Target, peroxisomal protein 2 of Schizosaccharomyces pombe: MTHNTMLQRFNGLLEPTHLYIVSVVAYSACNRPDKISGIAKEAMEHVGPSIYPKLREALVKSSPLVGFPRTINSLREMTTNIPPPFPDEFARAADADIDTGKRGKIYFEKTYGKVTQRVLRSMQSSSLDLANIALDYAYGKVLSFNEVVSPLETSLMIIAALVPQDVNPQLRGHLKGALNHGATKEQVMSARNIALEISKECGIQFKGDIETL

Starting antibody Fv: VH: EVQLVQSGAEVKKPGSSVKVSCKASGYRFSEMAISWVRQAPGQGLEWMGVIIPIGGAANYAQKFQGRVTITADESTSTAYMELSSLRSEDTAVYYCARDLYWGDSYFDYWGQGTLVTVSS VL: NFMLTQPHSVSESPGKTVTISCTRSSGSIADHYVQWYQQRPGSAPTTVIYEYNQRPSGVPDRFSGSIDSSSNSASLTISGLKTEDEADYYCQSYDSSNHEFVFGGGTKLTVL

Backbone model:
């Protein structure tokens, strides 16, 4: 015996679907695409083939946080090494018929609640264009699409993407934001702790303590 | 433990400037903002402005625009507040306070205060 | 672009309960969180309530906060008053229109 499964390693911290979403995104953020296919295989064996499109969507949704290069490599590892159990489709095809900008604004406001305007001002003070791109692209096109990966699951994914990046200000906002999207304190702290353990395994060096609730 | 330690009391003449320091410890200085708040004798608290140490971005209360400059030195974990064209009504205790500029709206730790007296 | 109005002073006997109000002059009290700070004579302020009703670690649970949308106000309530609670109390909120923090005028609490 040479290694533990994700389910054994993190037993009882999250339900299996949440565990696999957090795990693949944390490894992707750590630039370890080589870990993705093993986790996806375990997820399909334990949960069933229906988890494959969830893991793919979680990686796609992570792209504004992780960056396209790491996301591309992670998706390539998964799809090249595991035959997709279902045909791939444009998950967001129906978005052509709705105002995704409005959907994104609502999602951003739910994430940040009463501190929404202060967070928005902080981005705008650095760049008006970045603030608009974050709202229209990151929140509008990507994060607020919840047909495959729910708002709760998306928030756990975001935590997993941010922990390896050592960005406490943004992580702090999303730890609280996950509660606003229906996660329990225990789920939030588990996602954070799993991502932190994966980051340490991957050799990520932190400048200090990683934020908690 | 988070600490904010300020420079000592100052006596200044009208028309001059004062620069108060605030040395932070016990946390990653670049990840939190520092606000400055003053309190004239027998009066309430009055917010003056804030510095975000990454990039040195500052924002000032309208009342102090043009007279206040807030800066930070990440290498020494120290914030500074400089108030120019001093008047007698600028006599106050000046506090620095830690401020999270993402997601929070309060000051969780305060410096001990620096008395600045403006007299002729 | 709003003011926060507090009573100038309140007094009450040890062991009793006091409530200090903080009324917002324009816009809704529910638009932005309200914080409460305690300042003992000669000392820097300390936070006793943040985000309407949350207590920092180390603040006793006899301190509580609330809001009332109908009177457009926030309140700090201190039960089981102790002589050490004698201090000035300030409410604070955020003005998103001007990007400024706004303090109330302060309330002197006397414990008789």
């Amino acid at each position: 015996m040479t290694h533990n499964t994700m389910l054994q390693r993190f037993n009882g911290l999250l339900e299996p679907t949440h565990l696999y979403i957090v795990s693949v995104v944390a490894y992707s953020a750590c630039n370890r695409p080589d870990k993705i296919s093993g986790i996806a295989k375990e997820a399909m064996e334990h949960v069933g083939p229906s988890i494959y499109p969830k893991l793919r969507e979680a990686l796609v949704k992570s792209s504004p946080l992780v960056g396209f290069p790491r996301t591309i490599n992670s998706l390539r590892e998964m799809t090249t090494n595991i035959p997709p159990p279902f045909p791939d489709e444009f998950a967001r095809a129906a978005d052509a018929d709705i105002d995704t900008g409005k959907r994104g604004k609502i999602y951003f406001e739910k994430t940040y609640g009463k501190v929404t305007q202060r967070v928005l001002r902080s981005m705008q003070s650095s760049s008006l264009d970045l603030a608009n791109i974050a709202l229209d692209y990151a929140y509008g096109k990507v994060l607020s699409f919840n047909e495959v990966v729910s708002p709760l699951e998306t928030s756990l994914m975001i935590i997993a993407a941010l922990v390896p990046q050592d960005v406490n200000p943004q992580l702090r906002g999303h730890l609280k934001g996950a509660l606003n999207h229906g996660a329990t304190k225990e789920q939030v702290m588990s996602a954070r702790n799993i991502a932190l353990e994966i980051s340490k395994e991957c050799g990520i060096q932190f400048k200090g303590d990683i934020e908690t609730l | 433990e988070v600490q904010l330690v300020q420079s000592g009391a100052e006596v200044k003449k009208p028309g001059s400037s004062v620069k108060v320091s605030c040395k932070a410890s016990g946390y990653r200085f670049s990840e939190m903002a520092i606000s400055w708040v003053r309190q004239a004798p027998g009066q309430g608290l009055e917010w003056m402005g804030v510095i975000i140490p990454i990039g040195g971005a500052a924002n000032y209360a309208q009342k102090f625009q043009g007279r206040v400059t807030i800066t930070a030195d990440e290498s020494t974990s120290t914030a500074y507040m400089e108030l120019s064209s001093l008047r007698s009504e600028d006599t106050a205790v000046y506090y620095c306070a830690r401020d999270l500029y993402w997601g929070d709206s309060y000051f969780d730790y305060w410096g001990q205060g620096t008395l600045v007296t403006v007299s002729s | 672009n709003f003011m926060l109005t507090q009573p100038h002073s309140v007094s009450e006997s040890p062991g009793k309960t006091v409530t200090i109000s903080c009324t917002r002059s324009s816009g809704s009290i529910a638009d932005h969180y309200v914080q409460w700070y305690q300042q003992r004579p000669g000392s820097a302020p300390t936070t006793v309530i943040y985000e309407y009703n949350q207590r920092p670690s180390g603040v006793p649970d006899r301190f509580s906060g609330s809001i009332d949308s109908s009177s457009n106000s926030a309140s700090l309530t201190i039960s089981g008053l102790k002589t050490e609670d004698e201090a000035d109390y300030y409410c604070q909120s955020y003005d998103s229109s001007n990007h400024e923090f706004v303090f109330g005028g302060g309330t002197k609490l006397t414990v008789l």

The site is largely helical and rich in basic residues. One stretch of the target, from Tyr112 to Met123, presents Lys114, Arg118 and Arg121. Another, from Asp166 to Lys176, includes Pro169 and Arg172, and a loop from Lys207 to Glu211 completes the surface.

Binder residues carry the prefix HC (heavy chain) or LC (light chain), and unprefixed residues belong to the target. Numbering is sequential along each chain. Each design is made from, and compared with, the best so far, called the reference. All structures and outcomes are computed rather than measured, and real binding may differ.

## Design 1: HC Met32→Phe

The verdict on HC Met32→Phe, in CDR-H1, is reduced predicted binding. Methionine and phenylalanine both rest against Arg172, so the ring adds no new interaction, and the contacts do not explain the loss. The starting Fv remains the reference.

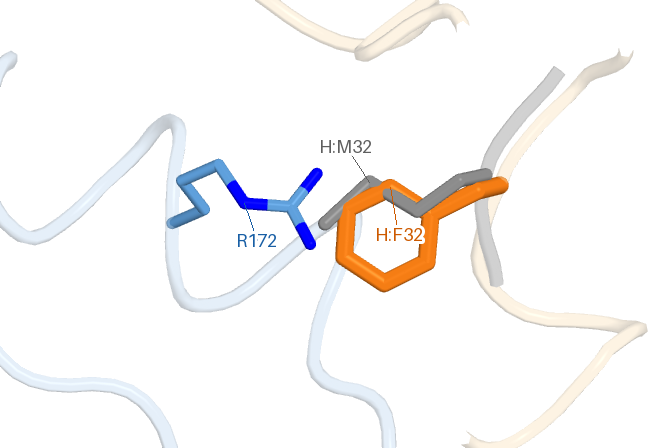
HC Met32→Phe, with the old side chain in gray, the new one in orange and target Arg172 in blue. Throughout, dashed lines are the polar contacts of just the one model drawn; the text goes by what most predictions agree on, which may be fewer bonds.

## Design 2: HC Met32→Asp

Taken alone, the HC Met32→Asp variant is expected to bind less tightly than the reference. A salt bridge to Arg172 takes the place of methionine's packing, and neighboring contacts shift: HC Arg28 gains hydrogen bonds to the target backbone, while HC Glu31 loses its bond to Asn168. The charge pair may not repay the lost packing and the cost of stripping water from a carboxylate. The replacement is dropped.

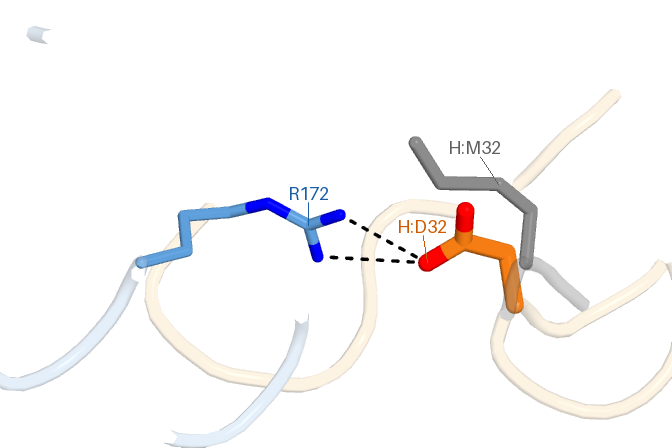
HC Met32→Asp beside target Arg172.

## Design 3: HC Asp104→Trp

With HC Asp104→Trp in CDR-H3, the binder is predicted to fall far short of the reference. The aspartate forms a salt bridge with Lys176 and, through its backbone, a hydrogen bond to Arg118. The variant cannot be placed reliably on the target, so lost charge and added bulk are only possible causes in this background. The aspartate is retained.

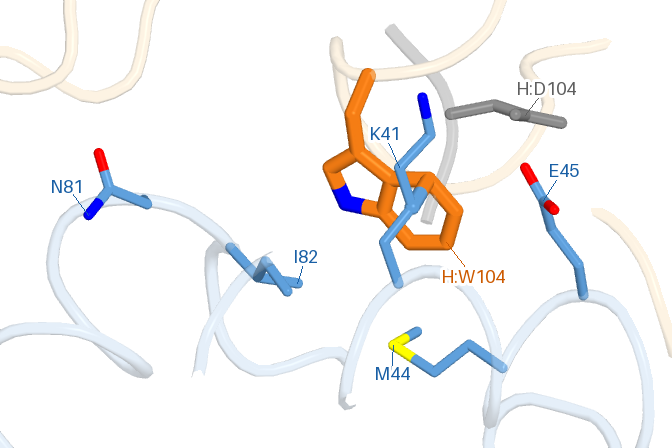
HC Asp104→Trp, with the old binder superposed on the new pose and target Lys41, Met44, Glu45, Asn81 and Ile82 drawn.

## Design 4: HC Met32→Tyr

The modelled effect of HC Met32→Tyr on binding is an improvement. Tyrosine preserves the packing against Arg172 and adds a hydrogen bond to it. Since phenylalanine offers only packing and aspartate only a polar contact, the benefit plausibly comes from combining the two. This design becomes the reference.

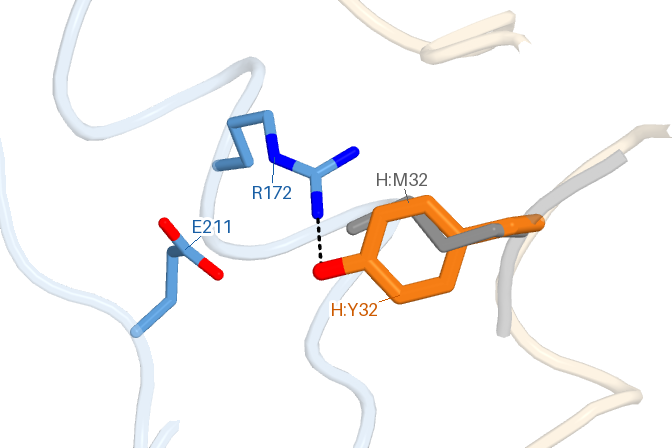
HC Met32→Tyr with target Arg172 and Glu211.

## Design 5: HC Ser105→Tyr

For HC Ser105→Tyr, in CDR-H3, the computed verdict is weaker binding. Serine only grazes Val115 and Arg118, whereas tyrosine lies against both and against Lys114, and hydrogen-bonds to the target backbone. However, HC Trp102 loses its hydrogen bond to Tyr112, and LC Tyr33 its contact with Val115. The large ring may gain its contacts at its neighbors' expense, and it is not kept.

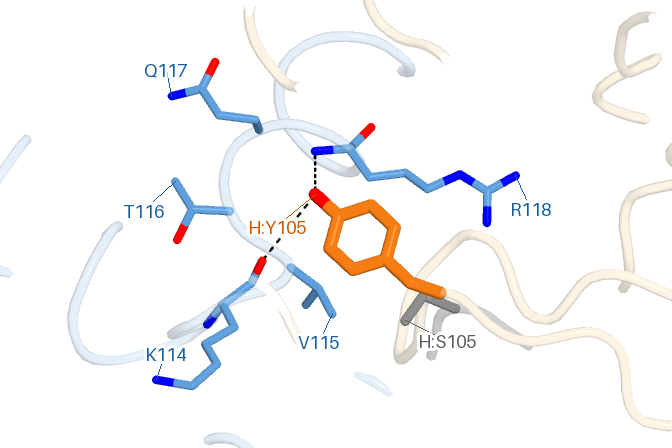
HC Ser105→Tyr alongside the target segment from Lys114 to Arg118.

## Design 6: HC Trp102→Asp

On its own, HC Trp102→Asp, in CDR-H3, is predicted to weaken binding greatly. Tryptophan hydrogen-bonds to Tyr112 and nestles among that residue, Val119, Ser122, Met123, Pro169 and Gln170, bridging both helical stretches. No dependable pose emerges for the variant, but a short, charged side chain presumably suits this partly hydrophobic pocket poorly. The reference stands.

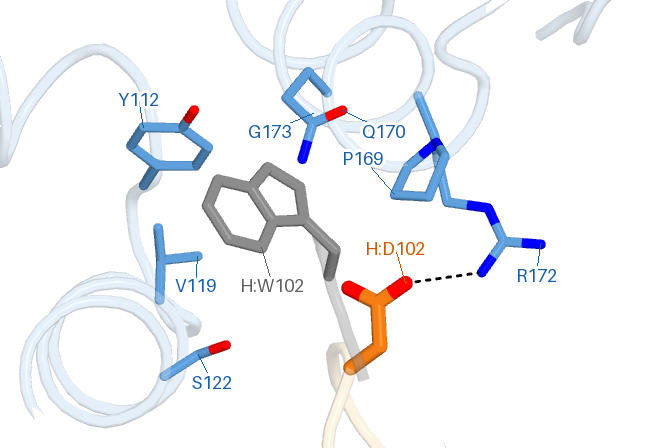
HC Trp102→Asp among target residues including Tyr112, Val119, Pro169 and Gln170.

## Design 7: HC Ser105→Glu

With HC Ser105→Glu included, the binder is expected to outbind the reference. Glutamate turns serine's marginal contact with Val115 into packing. A backbone hydrogen bond from HC Asp104 to Arg118 also appears, but it does so with HC Tyr105 too and cannot alone explain the gain. Unlike tyrosine, glutamate leaves neighboring contacts intact, and its charge may complement nearby Lys114 and Arg118, although no salt bridge is seen. It is carried forward.

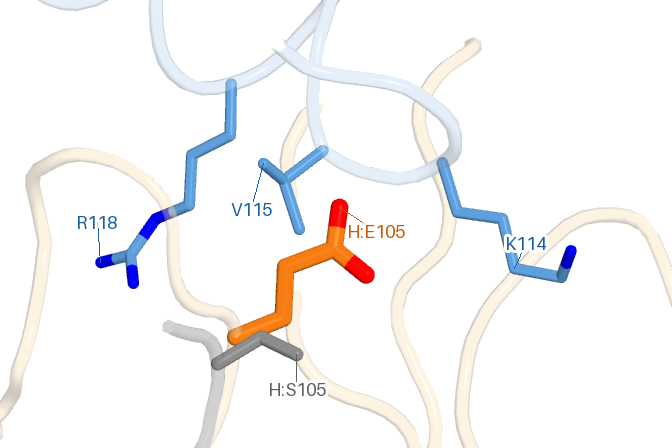
HC Ser105→Glu with target Lys114, Val115 and Arg118.

## Design 8: HC Trp102→Asn

Judged against the reference, the effect of HC Trp102→Asn on predicted binding is probably a reduction. Asparagine touches Pro169 and hydrogen-bonds to its backbone but gives up the rest of the pocket, while LC His32 and LC Tyr52 lose contact with Lys114. Because asparagine is neutral, the result suggests that size matters here, beyond any penalty for charge. Tryptophan stays.

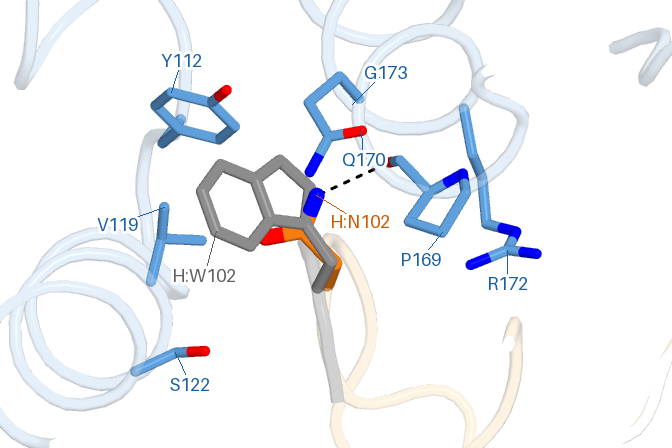
HC Trp102→Asn with target residues including Tyr112, Val119, Ser122 and Pro169.

## Design 9: HC Glu31→Ala

The verdict on HC Glu31→Ala, in CDR-H1, is essentially unchanged predicted binding. Glutamate hydrogen-bonds to Asn168 and leans on it and Pro169, but sits close to the like-charged Asp166. Alanine sheds all of these contacts, and its backbone bonds to Arg172. Relief of repulsion may roughly cancel the lost side-chain interactions. The replacement is not adopted.

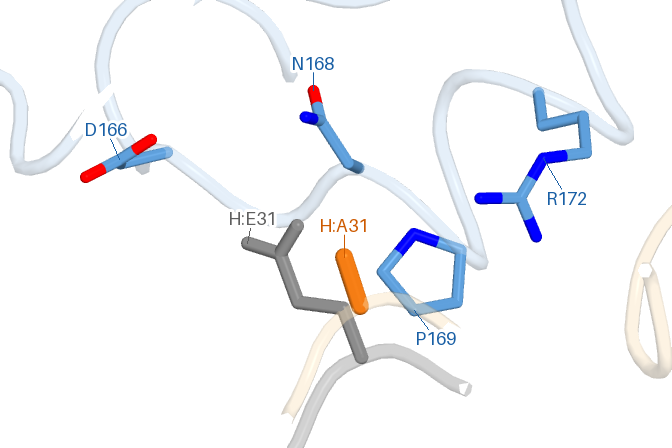
HC Glu31→Ala with target Asp166, Asn168, Pro169 and Arg172.

## Design 10: HC Glu31→Ser

Taken alone, the HC Glu31→Ser variant is predicted to bind more tightly than the reference. Like alanine, serine removes the charge near Asp166, bonds to Arg172 through its backbone and is accompanied by a hydrogen bond between HC Tyr32 and Glu211. It also keeps the bond to Asn168, which is a likely source of its advantage. This design is the new reference.

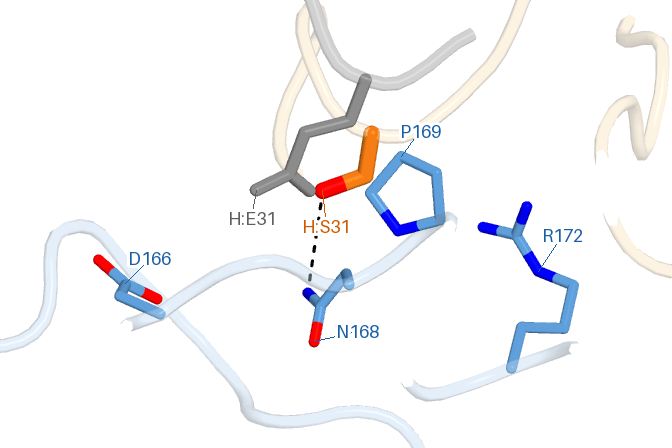
HC Glu31→Ser with target Asp166, Asn168, Pro169 and Arg172.

## Design 11: HC Trp102→Tyr and HC Asp104→His

Carrying both HC Trp102→Tyr and HC Asp104→His, the binder is expected to track the reference closely. Tyrosine still meets Val119, Pro169 and Gln170 but no longer reaches Tyr112, Ser122 or Met123. Histidine exchanges the Lys176 salt bridge for packing against Arg172 and Lys176. Both replacements could be neutral, or one could offset the other. Neither is kept.

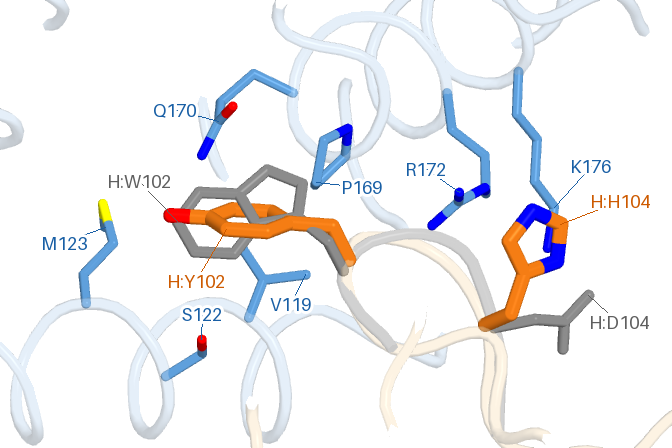
HC Trp102→Tyr and HC Asp104→His with target residues including Val119, Pro169, Arg172 and Lys176.

## Design 12: HC Asp104→Trp and LC Ala30→Asp

The joint effect of HC Asp104→Trp and LC Ala30→Asp on computed binding is about neutral. Tryptophan forfeits the salt bridge but lies against Arg172 and Lys176, with the backbone bond to Arg118 intact. In CDR-L1, aspartate makes the same backbone bond to Lys114 as alanine. The contrast with design 3 could reflect the LC replacement or those adopted since at HC positions 31, 32 and 105, so tolerance of tryptophan appears to depend on context. The reference is unchanged.

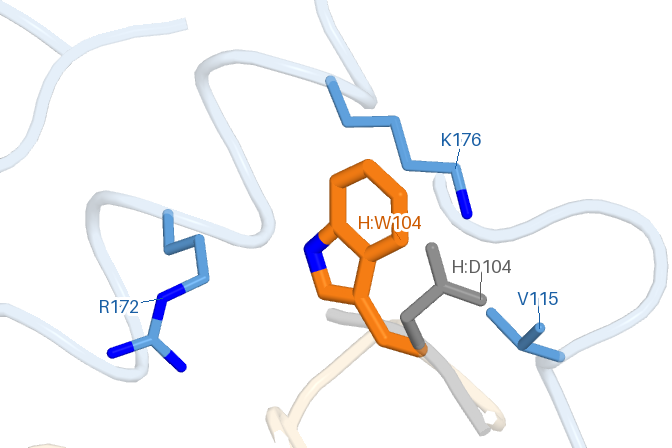
HC Asp104→Trp with target Val115, Arg172 and Lys176.

## Design 13: HC Asp104→Tyr and LC Tyr52→Glu

The verdict on HC Asp104→Tyr with LC Tyr52→Glu is slightly improved predicted binding. HC Tyr104 trades the Lys176 salt bridge for contact along Arg172 and Lys176, whose long cationic side chains can pair well with aromatic rings. In CDR-L2, LC Glu52 forms a salt bridge with Lys114, where tyrosine offers only packing. Neither replacement is tested separately, so the small gain belongs to the pair, and both are carried forward.

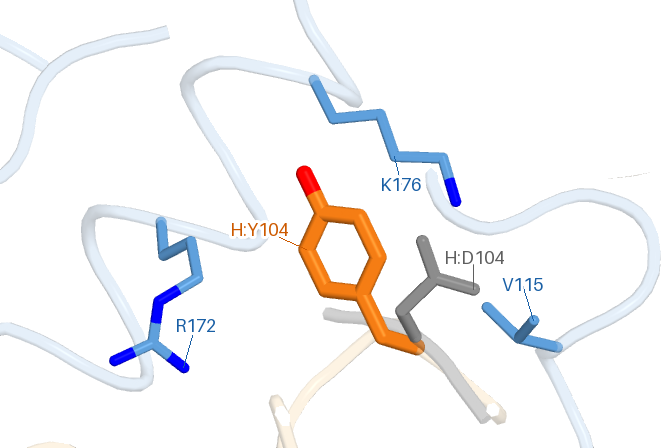
HC Asp104→Tyr with target Val115, Arg172 and Lys176.

## Design 14: LC His99→Val

By itself, LC His99→Val, in CDR-L3, is expected to loosen binding slightly. Histidine rests against Arg121 and hydrogen-bonds to it, whereas the shorter, nonpolar valine scarcely reaches it. LC Ser96 gains a backbone bond to Arg121 but leaves Gln117, which apparently falls short of compensating. Histidine is retained.

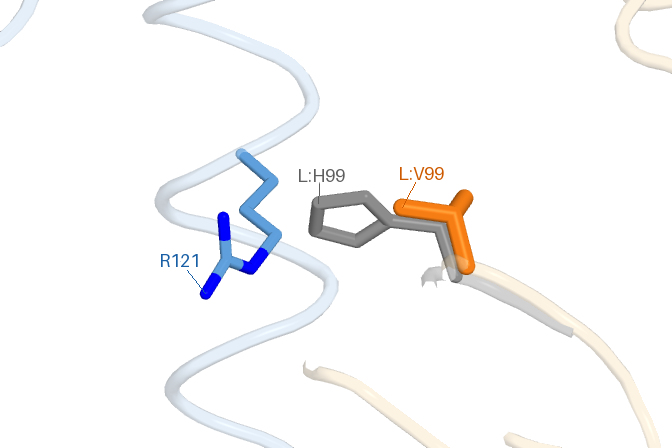
LC His99→Val beside target Arg121.

## Final design and preferences of the site

The best of the series is design 13, which differs from the start by HC Glu31→Ser, HC Met32→Tyr, HC Asp104→Tyr, HC Ser105→Glu and LC Tyr52→Glu. Its interface is modelled with confidence, and its predicted binding is far better than that of the starting Fv.

Final sequence: VH: EVQLVQSGAEVKKPGSSVKVSCKASGYRFSSYAISWVRQAPGQGLEWMGVIIPIGGAANYAQKFQGRVTITADESTSTAYMELSSLRSEDTAVYYCARDLYWGYEYFDYWGQGTLVTVSS VL: NFMLTQPHSVSESPGKTVTISCTRSSGSIADHYVQWYQQRPGSAPTTVIYEENQRPSGVPDRFSGSIDSSSNSASLTISGLKTEDEADYYCQSYDSSNHEFVFGGGTKLTVL

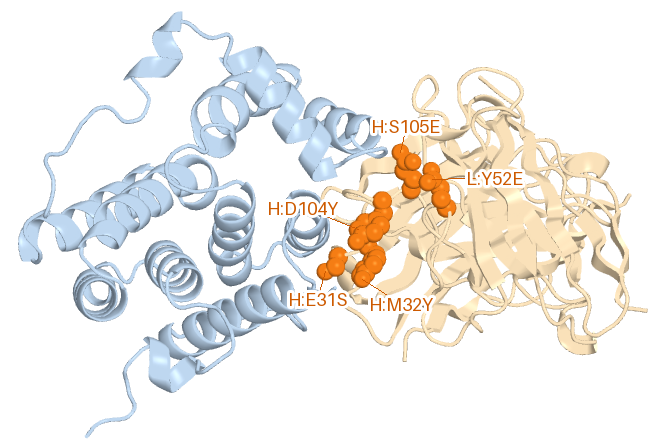
The final complex, with the target in pale blue, the binder in pale orange and side chains that differ from the start as orange spheres.

The predictions favor a large aromatic anchor at HC position 102, in the pocket lined by Tyr112, Val119, Met123 and Pro169. Tryptophan fills it most fully, and tyrosine is tolerated alongside HC His104. In CDR-H1, they favor a small, neutral hydrogen-bonding residue at HC position 31 and a ring with a polar tip at HC position 32. Glutamate suits HC position 105, and tyrosine at HC position 104 paired with glutamate at LC position 52 gives a slight edge.

Around this core, HC Asp99, LC Glu51 and LC Glu52 pair with Arg118, Lys176 and Lys114, respectively, while HC Arg28 pairs with Asp166 and LC His99 bonds to Arg121. Acidic residues do not help everywhere on this basic site, however: the predictions disfavor aspartate at HC positions 32 and 102 and prefer serine to glutamate near Asp166. They also argue against phenylalanine at HC position 32, a bulky ring at HC position 105, probably asparagine at the anchor and, mildly, valine at LC position 99.